Fitting a minibinder to an ATP-cone domain

The binder covers a largely helical surface on an ATP-cone domain-containing protein from Bacillota. Nonpolar side chains line this patch, with a loop along one side and charged residues around the rim. The binder has 82 residues and meets the target mainly through its third helix.

Target sequence: MEIKLQIGDTEKTFVTGRPKARAVRDAIKLAKNLDPKNISEETLDEMVDFTVDTYGKQFTRDDVYDGIYADEMIEVLTKTVREVANGTSKKVESKNDQAGTVVENC

Starting binder sequence: SIDLSSLSSEEAKKLLEKLFEEMEKDKKELEKNPTKEKLEKAKKRADIAAEVISKHSPPPALILQVAVAIFQLFIIIAANNN

Modelled complex:
């Protein structure tokens, strides 16, 4: 699976494989502490931290907040966790060197 | 398969509110007794909710509420796929 972040003037693409068991275990603890009826800034921080950890800390929490528009960030966060749950991470393609991939099929 | 893109904004909002309540029940059921059938139903509801958010512009507070519920359900699903 992959995420695209605006870093400086450049769009960078990051890729990752399947999450390790520790990452899933830590995410379960996190999910139990989240309350969708009582959302705070910490709620977003925790979801972003899950995303950072899922990508092996190739980027920081601030990179996510600075690299994505606010409305796109929610969609990215939910897409990331959905792909982890669906096991699409098992089909991770080779890491891409180029910022912003114009070819979708490779 | 349901025509989600033809919903009015009000219909989309009400559908999300209903899906949120159902996903909260899904969490409780999966914590007590996870089965493959319950996991697949919860995944389908979460996928529908994510699609409605992507195709419509519901109120931001509702988006966040539903996004957290989707997030929690997919983590539970991932934990049970092992």
């Amino acid at each position: 699976m992959e995420i695209k972040l605006q870093i400086g003037d450049t769009e960078k693409t990051f890729v990752t494989g399947r999450p390790k068991a520790r990452a899933v275990r830590d995410a379960i603890k996190l999910a139990k502490n989240l309350d969708p009826k009582n959302i705070s800034e910490e709620t977003l921080d925790e979801m972003v931290d899950f995303t950072v950890d899922t990508y092996g800390k190739q980027f920081t929490r601030d990179d996510v907040y600075d690299g994505i528009y606010a409305d796109e960030m929610i969609e990215v966060l939910t897409k990331t966790v959905r792909e982890v749950a669906n096991g699409t991470s098992k089909k991770v393609e080779s890491k891409n060197d180029q910022a912003g991939t114009v070819v979708e099929n490779c | 398969s349901i025509d989600l893109s033809s919903l009015s904004s009000e219909e989309a909002k009400k559908l999300l509110e209903k899906l949120f309540e159902e996903m909260e029940k899904d969490k409780k059921e999966l914590e007590k007794n996870p089965t493959k059938e319950k996991l697949e139903k919860a995944k389908k509801r979460a996928d529908i909710a994510a699609e409605v958010i992507s195709k419509h512009s519901p109120p931001p507070a509702l988006i966040l509420q539903v996004a957290v519920a989707i997030f929690q359900l997919f983590i539970i699903i991932a934990a049970n796929n092992n």

All structures and outcomes here reflect how a computer model sees the interface, and none is a laboratory measurement. Each candidate makes one edit to the running best, initially the starting binder, and is compared with it.

What happens with Phe71Ser? The binder's Phe71, in the third helix, rests against the target's Leu30, Leu34, Met47, Phe50 and Val81. The edit is a predicted loss, and the candidate cannot be placed reliably on the target. Serine is small and polar, so it probably leaves this greasy pocket unfilled.

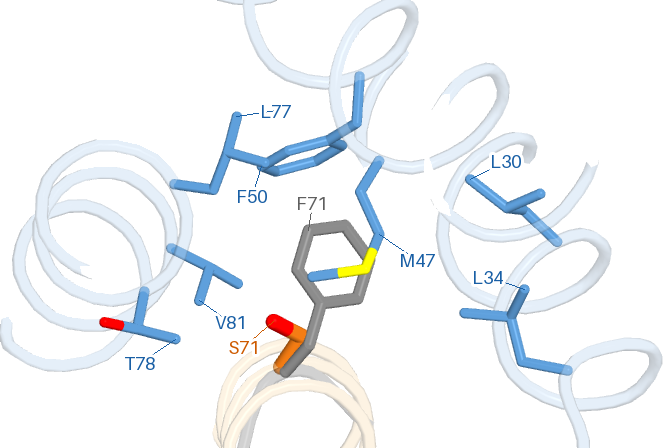
Phe71Ser laid onto the earlier design's pose near the target's Leu30, Leu34, Met47, Phe50 and Val81, with the old side chain gray, the new one orange and target residues blue. Here and below, any dashes link polar atoms that lie close in one sampled model; only those that persist from model to model count as bonds in the text.

How does Lys43His fare? Lys43, in the binder's second helix, only grazes the target's Asn86. The candidate ranks about the same and is not kept. Histidine forms a hydrogen bond with Asn86, but such a bond at the rim may be worth little when water can serve as a partner instead.

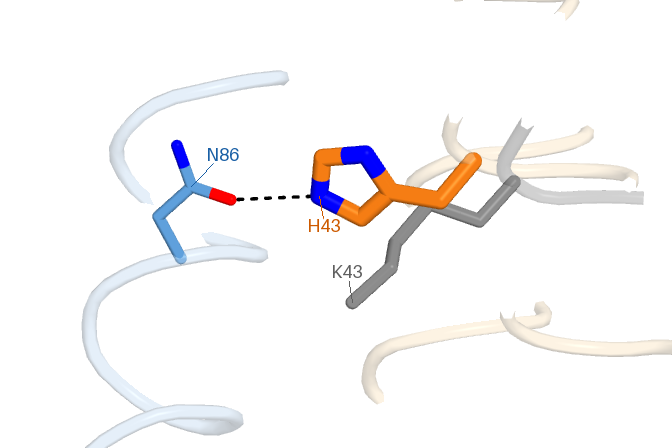
Lys43His beside the target's Asn86.

What does Phe20Val do? From the binder's first helix, Phe20 leans on Pro36 and Lys37 in the target's loop. Computed binding goes down, and no dependable pose emerges. Valine is still hydrophobic, but it is probably too short to cover the proline as an aromatic ring does.

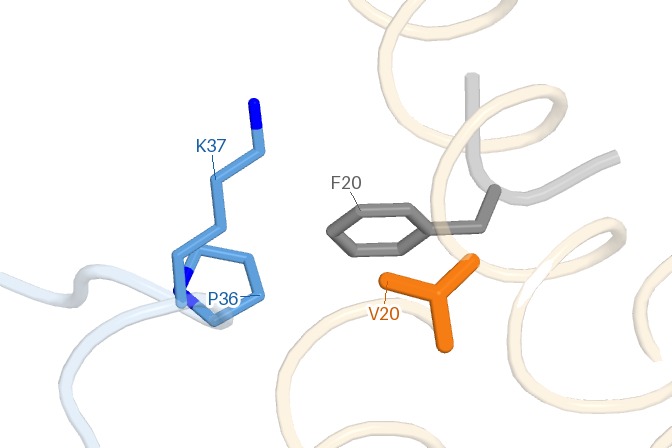
Phe20Val with the target's Pro36 and Lys37.

How does Phe71Leu compare? The binder's ring is still in its pocket among the target's Leu30, Leu34, Met47, Phe50 and Val81. This candidate is a poorer predicted binder, with an uncertain placement. Leucine keeps the nonpolar character, so the loss may reflect its shape or shorter reach in the starting binder's setting.

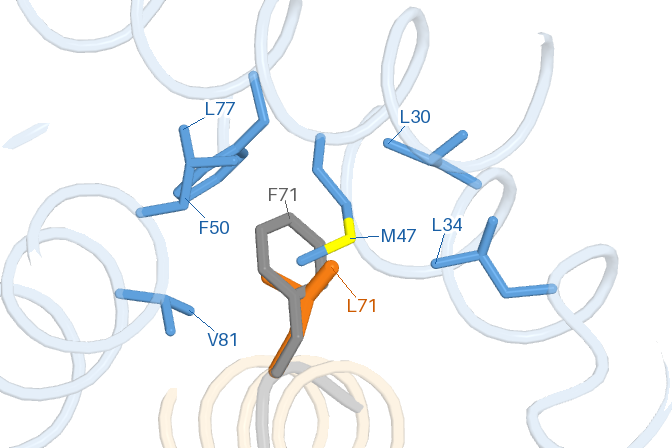
Phe71Leu laid onto the earlier design's pose, among the target's Leu30, Leu34, Met47, Phe50 and Val81.

What comes of Glu24Gln? Glu24, in the binder's first helix, makes only glancing contact with the target's Pro36. The ranking is essentially unchanged, and the edit is left behind. The charge seems to matter little here, although the candidate's pose is too uncertain to support a firm conclusion.

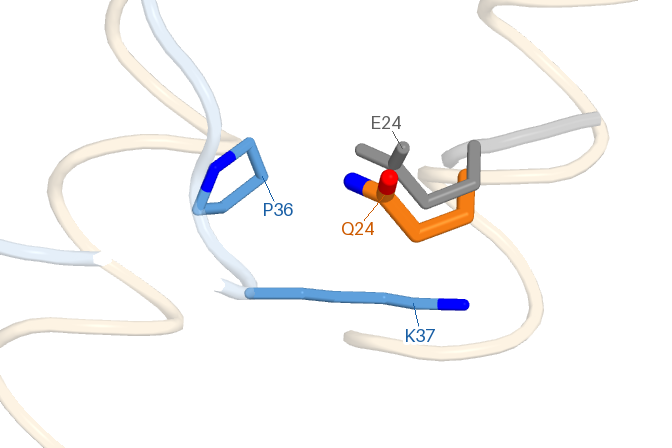
Glu24Gln near the target's Pro36 and Lys37.

What is the effect of Phe74Ala? Phe74, in the binder's third helix, lies across the target's Val81, Arg82 and Ala85. The modelled interaction gets weaker, and the candidate has no well-defined position. Alanine presumably gives up the ring's contacts without offering any other interaction in return.

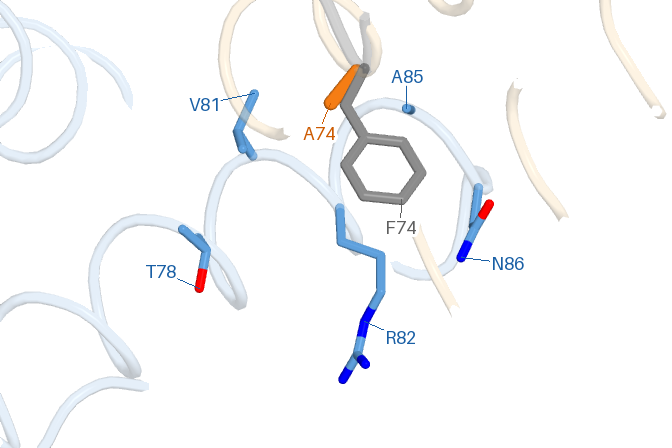
Phe74Ala laid onto the earlier design's pose, facing the target's Val81, Arg82 and Ala85.

Where does Gln65Tyr lead? The binder's Gln65 sits early in the third helix, against the target's Pro36. The candidate ranks worse, and its docking is unresolved. A bulky, rigid ring may be harder to fit beside the loop than a flexible amide.

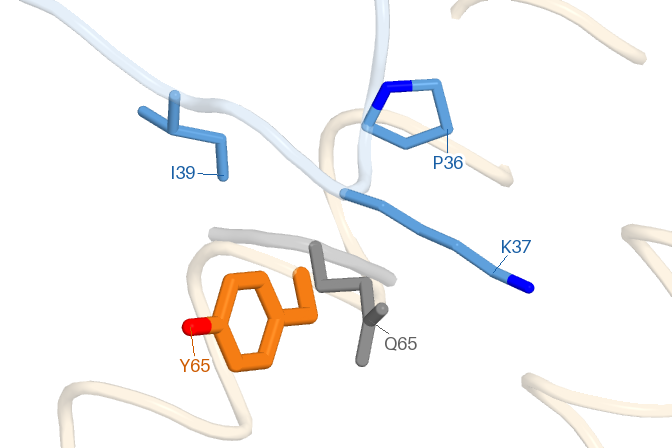
Gln65Tyr beside the target's Pro36, Lys37 and Ile39.

How does Phe74Ile turn out? It replaces the binder's ring over the target's Val81, Arg82 and Ala85 with a branched hydrocarbon. The result is a predicted loss, again without a trustworthy pose. Isoleucine may be unable to reproduce the ring's flat contact, and it has no polar group to offer the arginine.

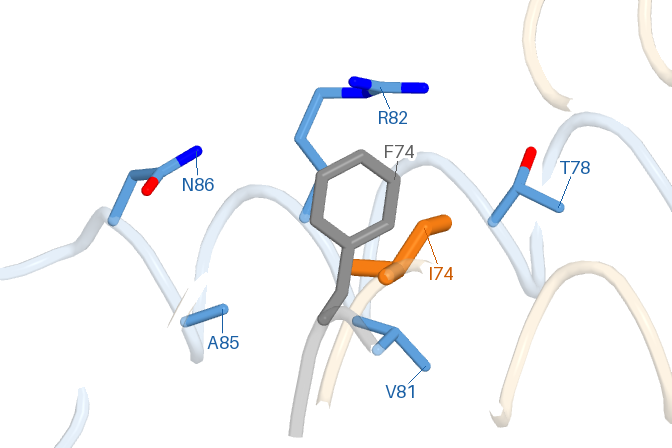
Phe74Ile opposite the target's Val81, Arg82 and Ala85.

What about Phe74Asp? The binder's ring, which touches the target's Val81, Arg82 and Ala85, now gives way to a short acid. Computed binding goes up, and this candidate becomes the running best. Asp74 lies against Arg82 and forms a salt bridge with it, the likely source of the gain.

The interface also shifts. The binder's Gln65 gains a hydrogen bond to the backbone of the target's Pro36, and the binder's Ile70 meets Arg82, while its Lys43 comes close to that arginine's like charge. The binder's Leu64 loses the target's Ile74, and its Phe71 draws away from the target's Met47 and Phe50.

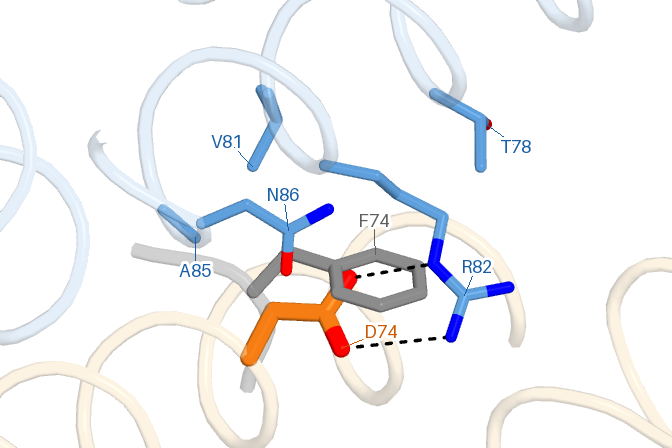
Phe74Asp with the target's Val81, Arg82 and Ala85.

What follows from Asp74Glu? The binder's Asp74 touches the target's Arg82 and pairs with its charge, and glutamate is the same kind of acid with one more carbon. The candidate ranks far worse and finds no reliable pose. Charge alone is apparently insufficient, perhaps because the longer chain puts the carboxylate in the wrong place.

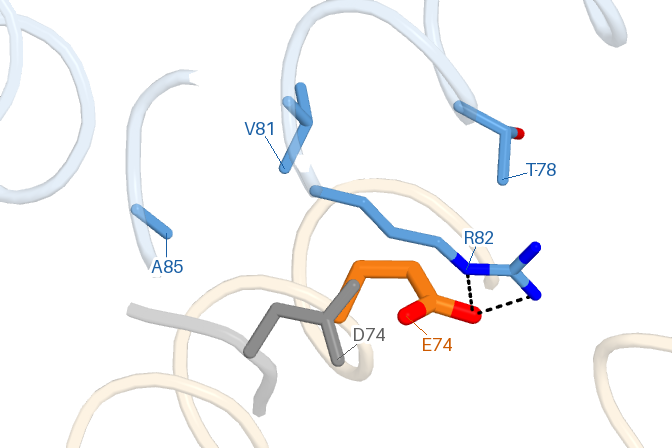
Asp74Glu near the target's Thr78, Val81, Arg82 and Ala85.

How does the interface respond to Gln72Glu? Gln72, in the binder's third helix, hydrogen bonds to the backbone of the target's Ala31 and Leu34 and touches Ala31 and Pro36. The predicted loss is large, and the placement becomes uncertain. Glutamine's amide can donate hydrogen bonds to backbone carbonyls, whereas charged glutamate cannot, so the edit probably removes an anchor and sets a negative charge against those oxygens.

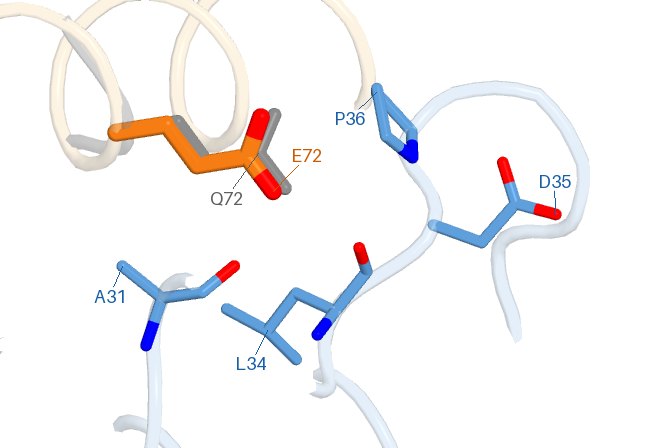
Gln72Glu laid onto the earlier design's pose, by the target's Ala31, Leu34, Asp35 and Pro36.

What does Lys43Glu bring? In the running best, the binder's Lys43 sits close to the target's Arg82, which is also positive. Reversing the charge gives a poorer predicted binder, with no dependable pose. The contacts do not explain this, since an acid would be expected to suit an arginine. The edit might instead upset the charge balance within the binder, whose Asp47 lies a helical turn away.

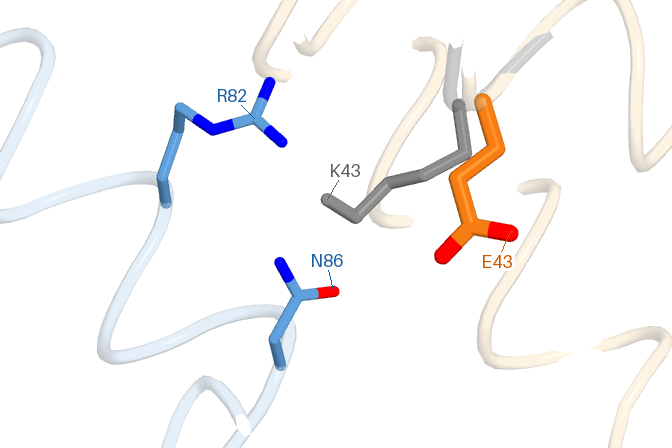
Lys43Glu near the target's Arg82 and Asn86.

What happens with Ser54Lys? Ser54, in the binder's second helix, just brushes the target's Glu75. Computed binding stays about level, so the serine remains. Lysine also only skims Glu75, and the opposite charges form no salt bridge, which may be why nothing is gained. Elsewhere, the binder's Ala67 meets the target's Thr78, while its Asp74 fits less closely against Arg82.

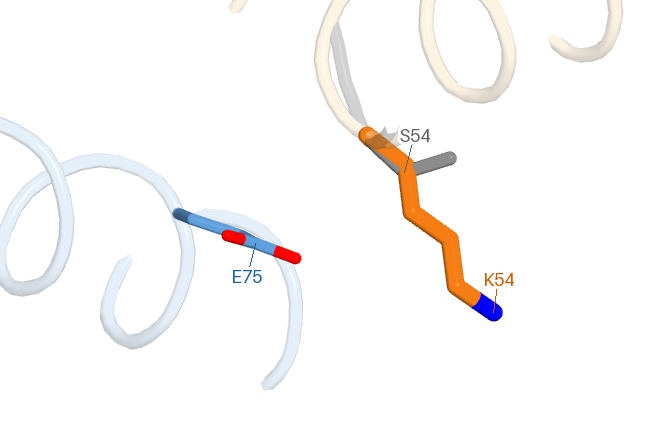
Ser54Lys beside the target's Glu75, with the old binder laid onto the new pose.

How does Phe71Leu fare with Asp74 in the binder? Phe71 now touches the target's Ala27, Leu30, Ala31, Leu34 and Val81. This time the candidate ranks about the same, and it is not carried forward. Leucine keeps Leu30, Ala31 and Val81, while the binder's Ile53 reaches the target's Glu75 and its Ser57 hydrogen bonds to the target's Asp71. The same edit was a predicted loss earlier, which suggests that the shifted interface depends less on the ring.

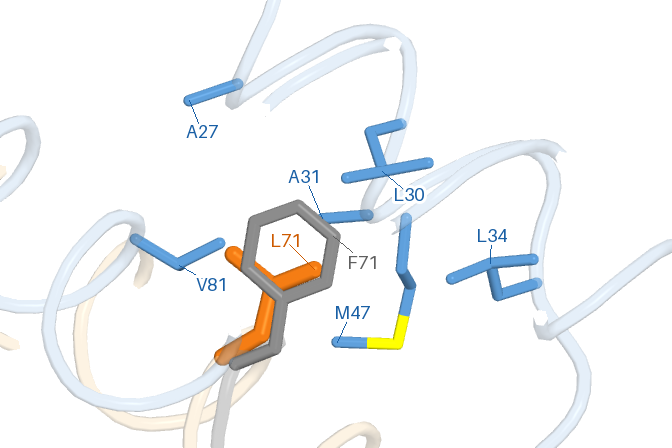
Phe71Leu among the target's Ala27, Leu30, Ala31, Leu34 and Val81.

What is the result of Asp74Asn? The binder's Asp74 holds the salt bridge to the target's Arg82, and asparagine has nearly the same shape without the charge. The modelled interaction gets much weaker, and the pose is in doubt. Taken with the glutamate candidate, this suggests that the pairing needs both a negative charge and a short reach.

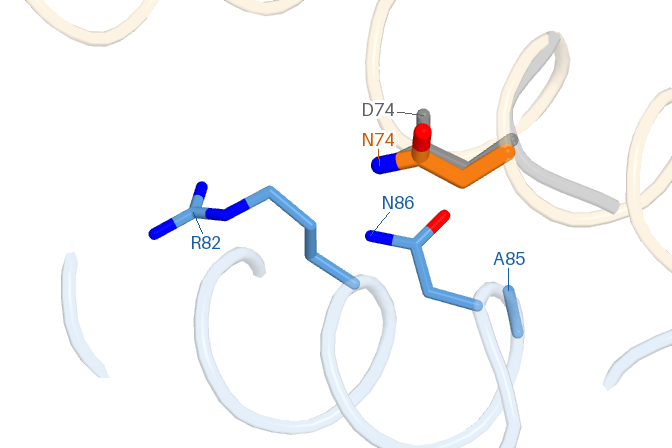
Asp74Asn facing the target's Arg82, Ala85 and Asn86.

What does Ile75Leu do? Late in the binder's third helix, Ile75 touches the target's Ala27, Ile28, Ala31 and Ala85. There is no appreciable predicted change, and isoleucine stays. Leucine keeps Ala27 and Ala85 but lets go of Ile28 and Ala31, and the binder's Asp74 sits less snugly on Arg82. This shallow nonpolar patch seems to tolerate either shape.

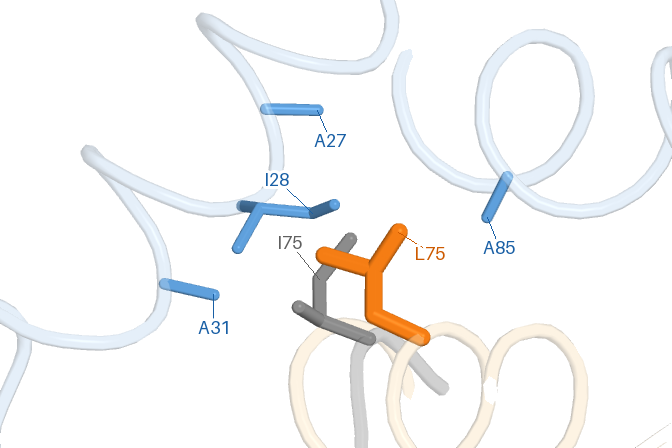
Ile75Leu with the target's Ala27, Ile28, Ala31 and Ala85.

How does Phe71Ile compare? The binder's Phe71 still contacts the target's Ala27, Leu30, Ala31, Leu34 and Val81. The edit is a predicted gain and joins Asp74 in the running best. Isoleucine touches only Ala31 and Val81, but the binder's Leu64 regains the target's Ile74, and its Ala67 meets Thr78. A compact side chain branched near the backbone may let the whole helix settle in a way that leucine does not.

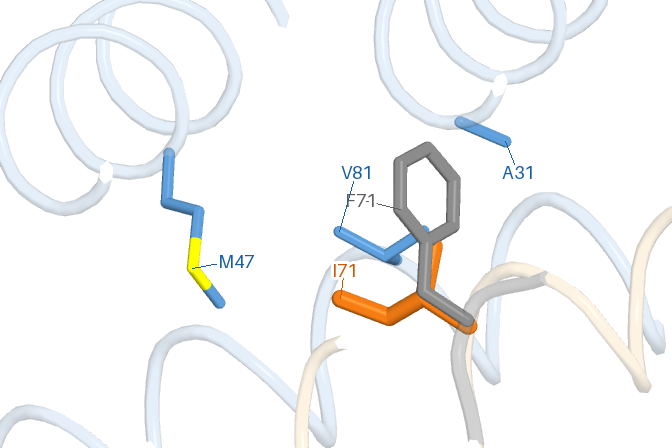
Phe71Ile near the target's Ala31, Met47 and Val81, with the old binder laid onto the new pose.

What comes of Ile71Trp? The binder's Ile71 rests on the target's Ala31 and Val81, and tryptophan brings a double ring to that spot. The candidate is a far poorer predicted binder and cannot be placed with any certainty. The side chain is probably too large for the pocket and holds the helix off the surface.

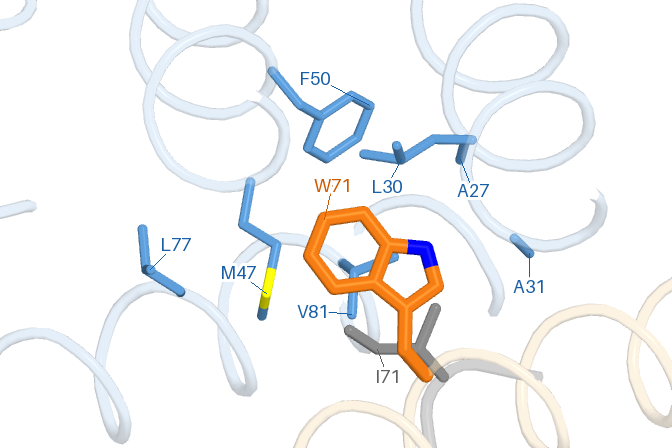
Ile71Trp among the target's Ala27, Leu30, Ala31, Met47, Phe50 and Val81.

What is the effect of Ile63Ala? Near the start of the binder's third helix, Ile63 touches the target's Ile74. Computed binding goes up sharply, and the candidate becomes the running best. Alanine keeps the contact with Ile74, and the binder's Ser54 gains a hydrogen bond to the target's Glu75. Removing bulk may let this end of the binder sit closer, and alanine also favors a helix, though the contacts alone hardly account for so large a gain.

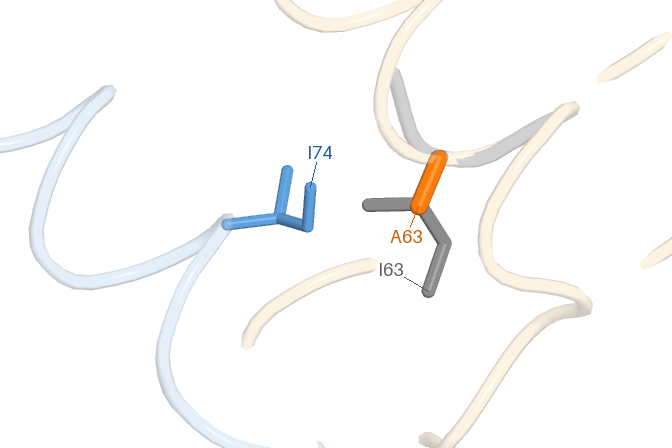
Ile63Ala against the target's Ile74.

That candidate is the overall best. It carries Phe74Asp, Phe71Ile and Ile63Ala, ranks far better than the starting binder, and has a confidently predicted interface.

Final binder sequence: SIDLSSLSSEEAKKLLEKLFEEMEKDKKELEKNPTKEKLEKAKKRADIAAEVISKHSPPPALALQVAVAIIQLDIIIAANNN

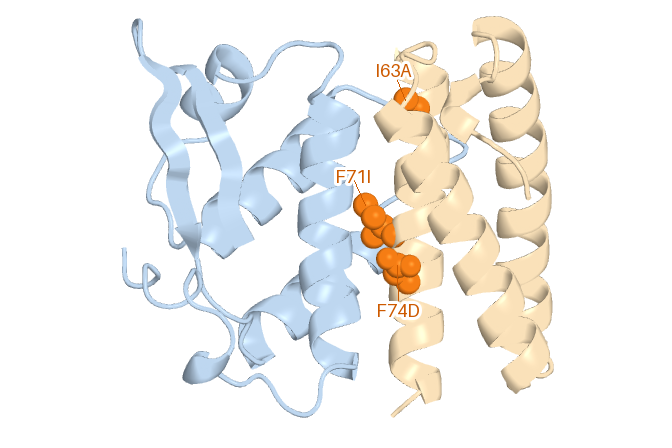
The whole final complex, with the target pale blue, the binder pale orange and the side chains that differ from the start shown as orange spheres.

For this target, the predictions favor a binder helix with a compact nonpolar face. They prefer alanine at binder position 63, against the target's Ile74, and isoleucine at 71, against Val81, once Asp74 is present. Position 75 accepts isoleucine or leucine over the target's Ala27. The binder's Leu64, Ala67 and Val68 complete this face, although no candidate tests them.

Around that face, the predictions favor precisely placed polar groups. Binder position 74 does best with aspartate, paired with the target's Arg82, which the binder's Asp47 also engages in the final model. Glutamine suits positions 72 and 65, where it bonds to the target's backbone at Ala31 and Leu34 and at Pro36, respectively, and the ring of the binder's Phe20 covers that proline. The binder's Ser54 bonds to the target's Glu75, and the earlier lysine there brought no predicted benefit.

The predictions advise against serine or tryptophan at binder position 71, glutamate at 72 or 43, tyrosine at 65 and valine at 20. At 74 they disfavor alanine and isoleucine, and even aspartate's near relatives, glutamate and asparagine. Across this surface, modelled binding appears to depend more on the fit of each side chain than on how many target residues it touches.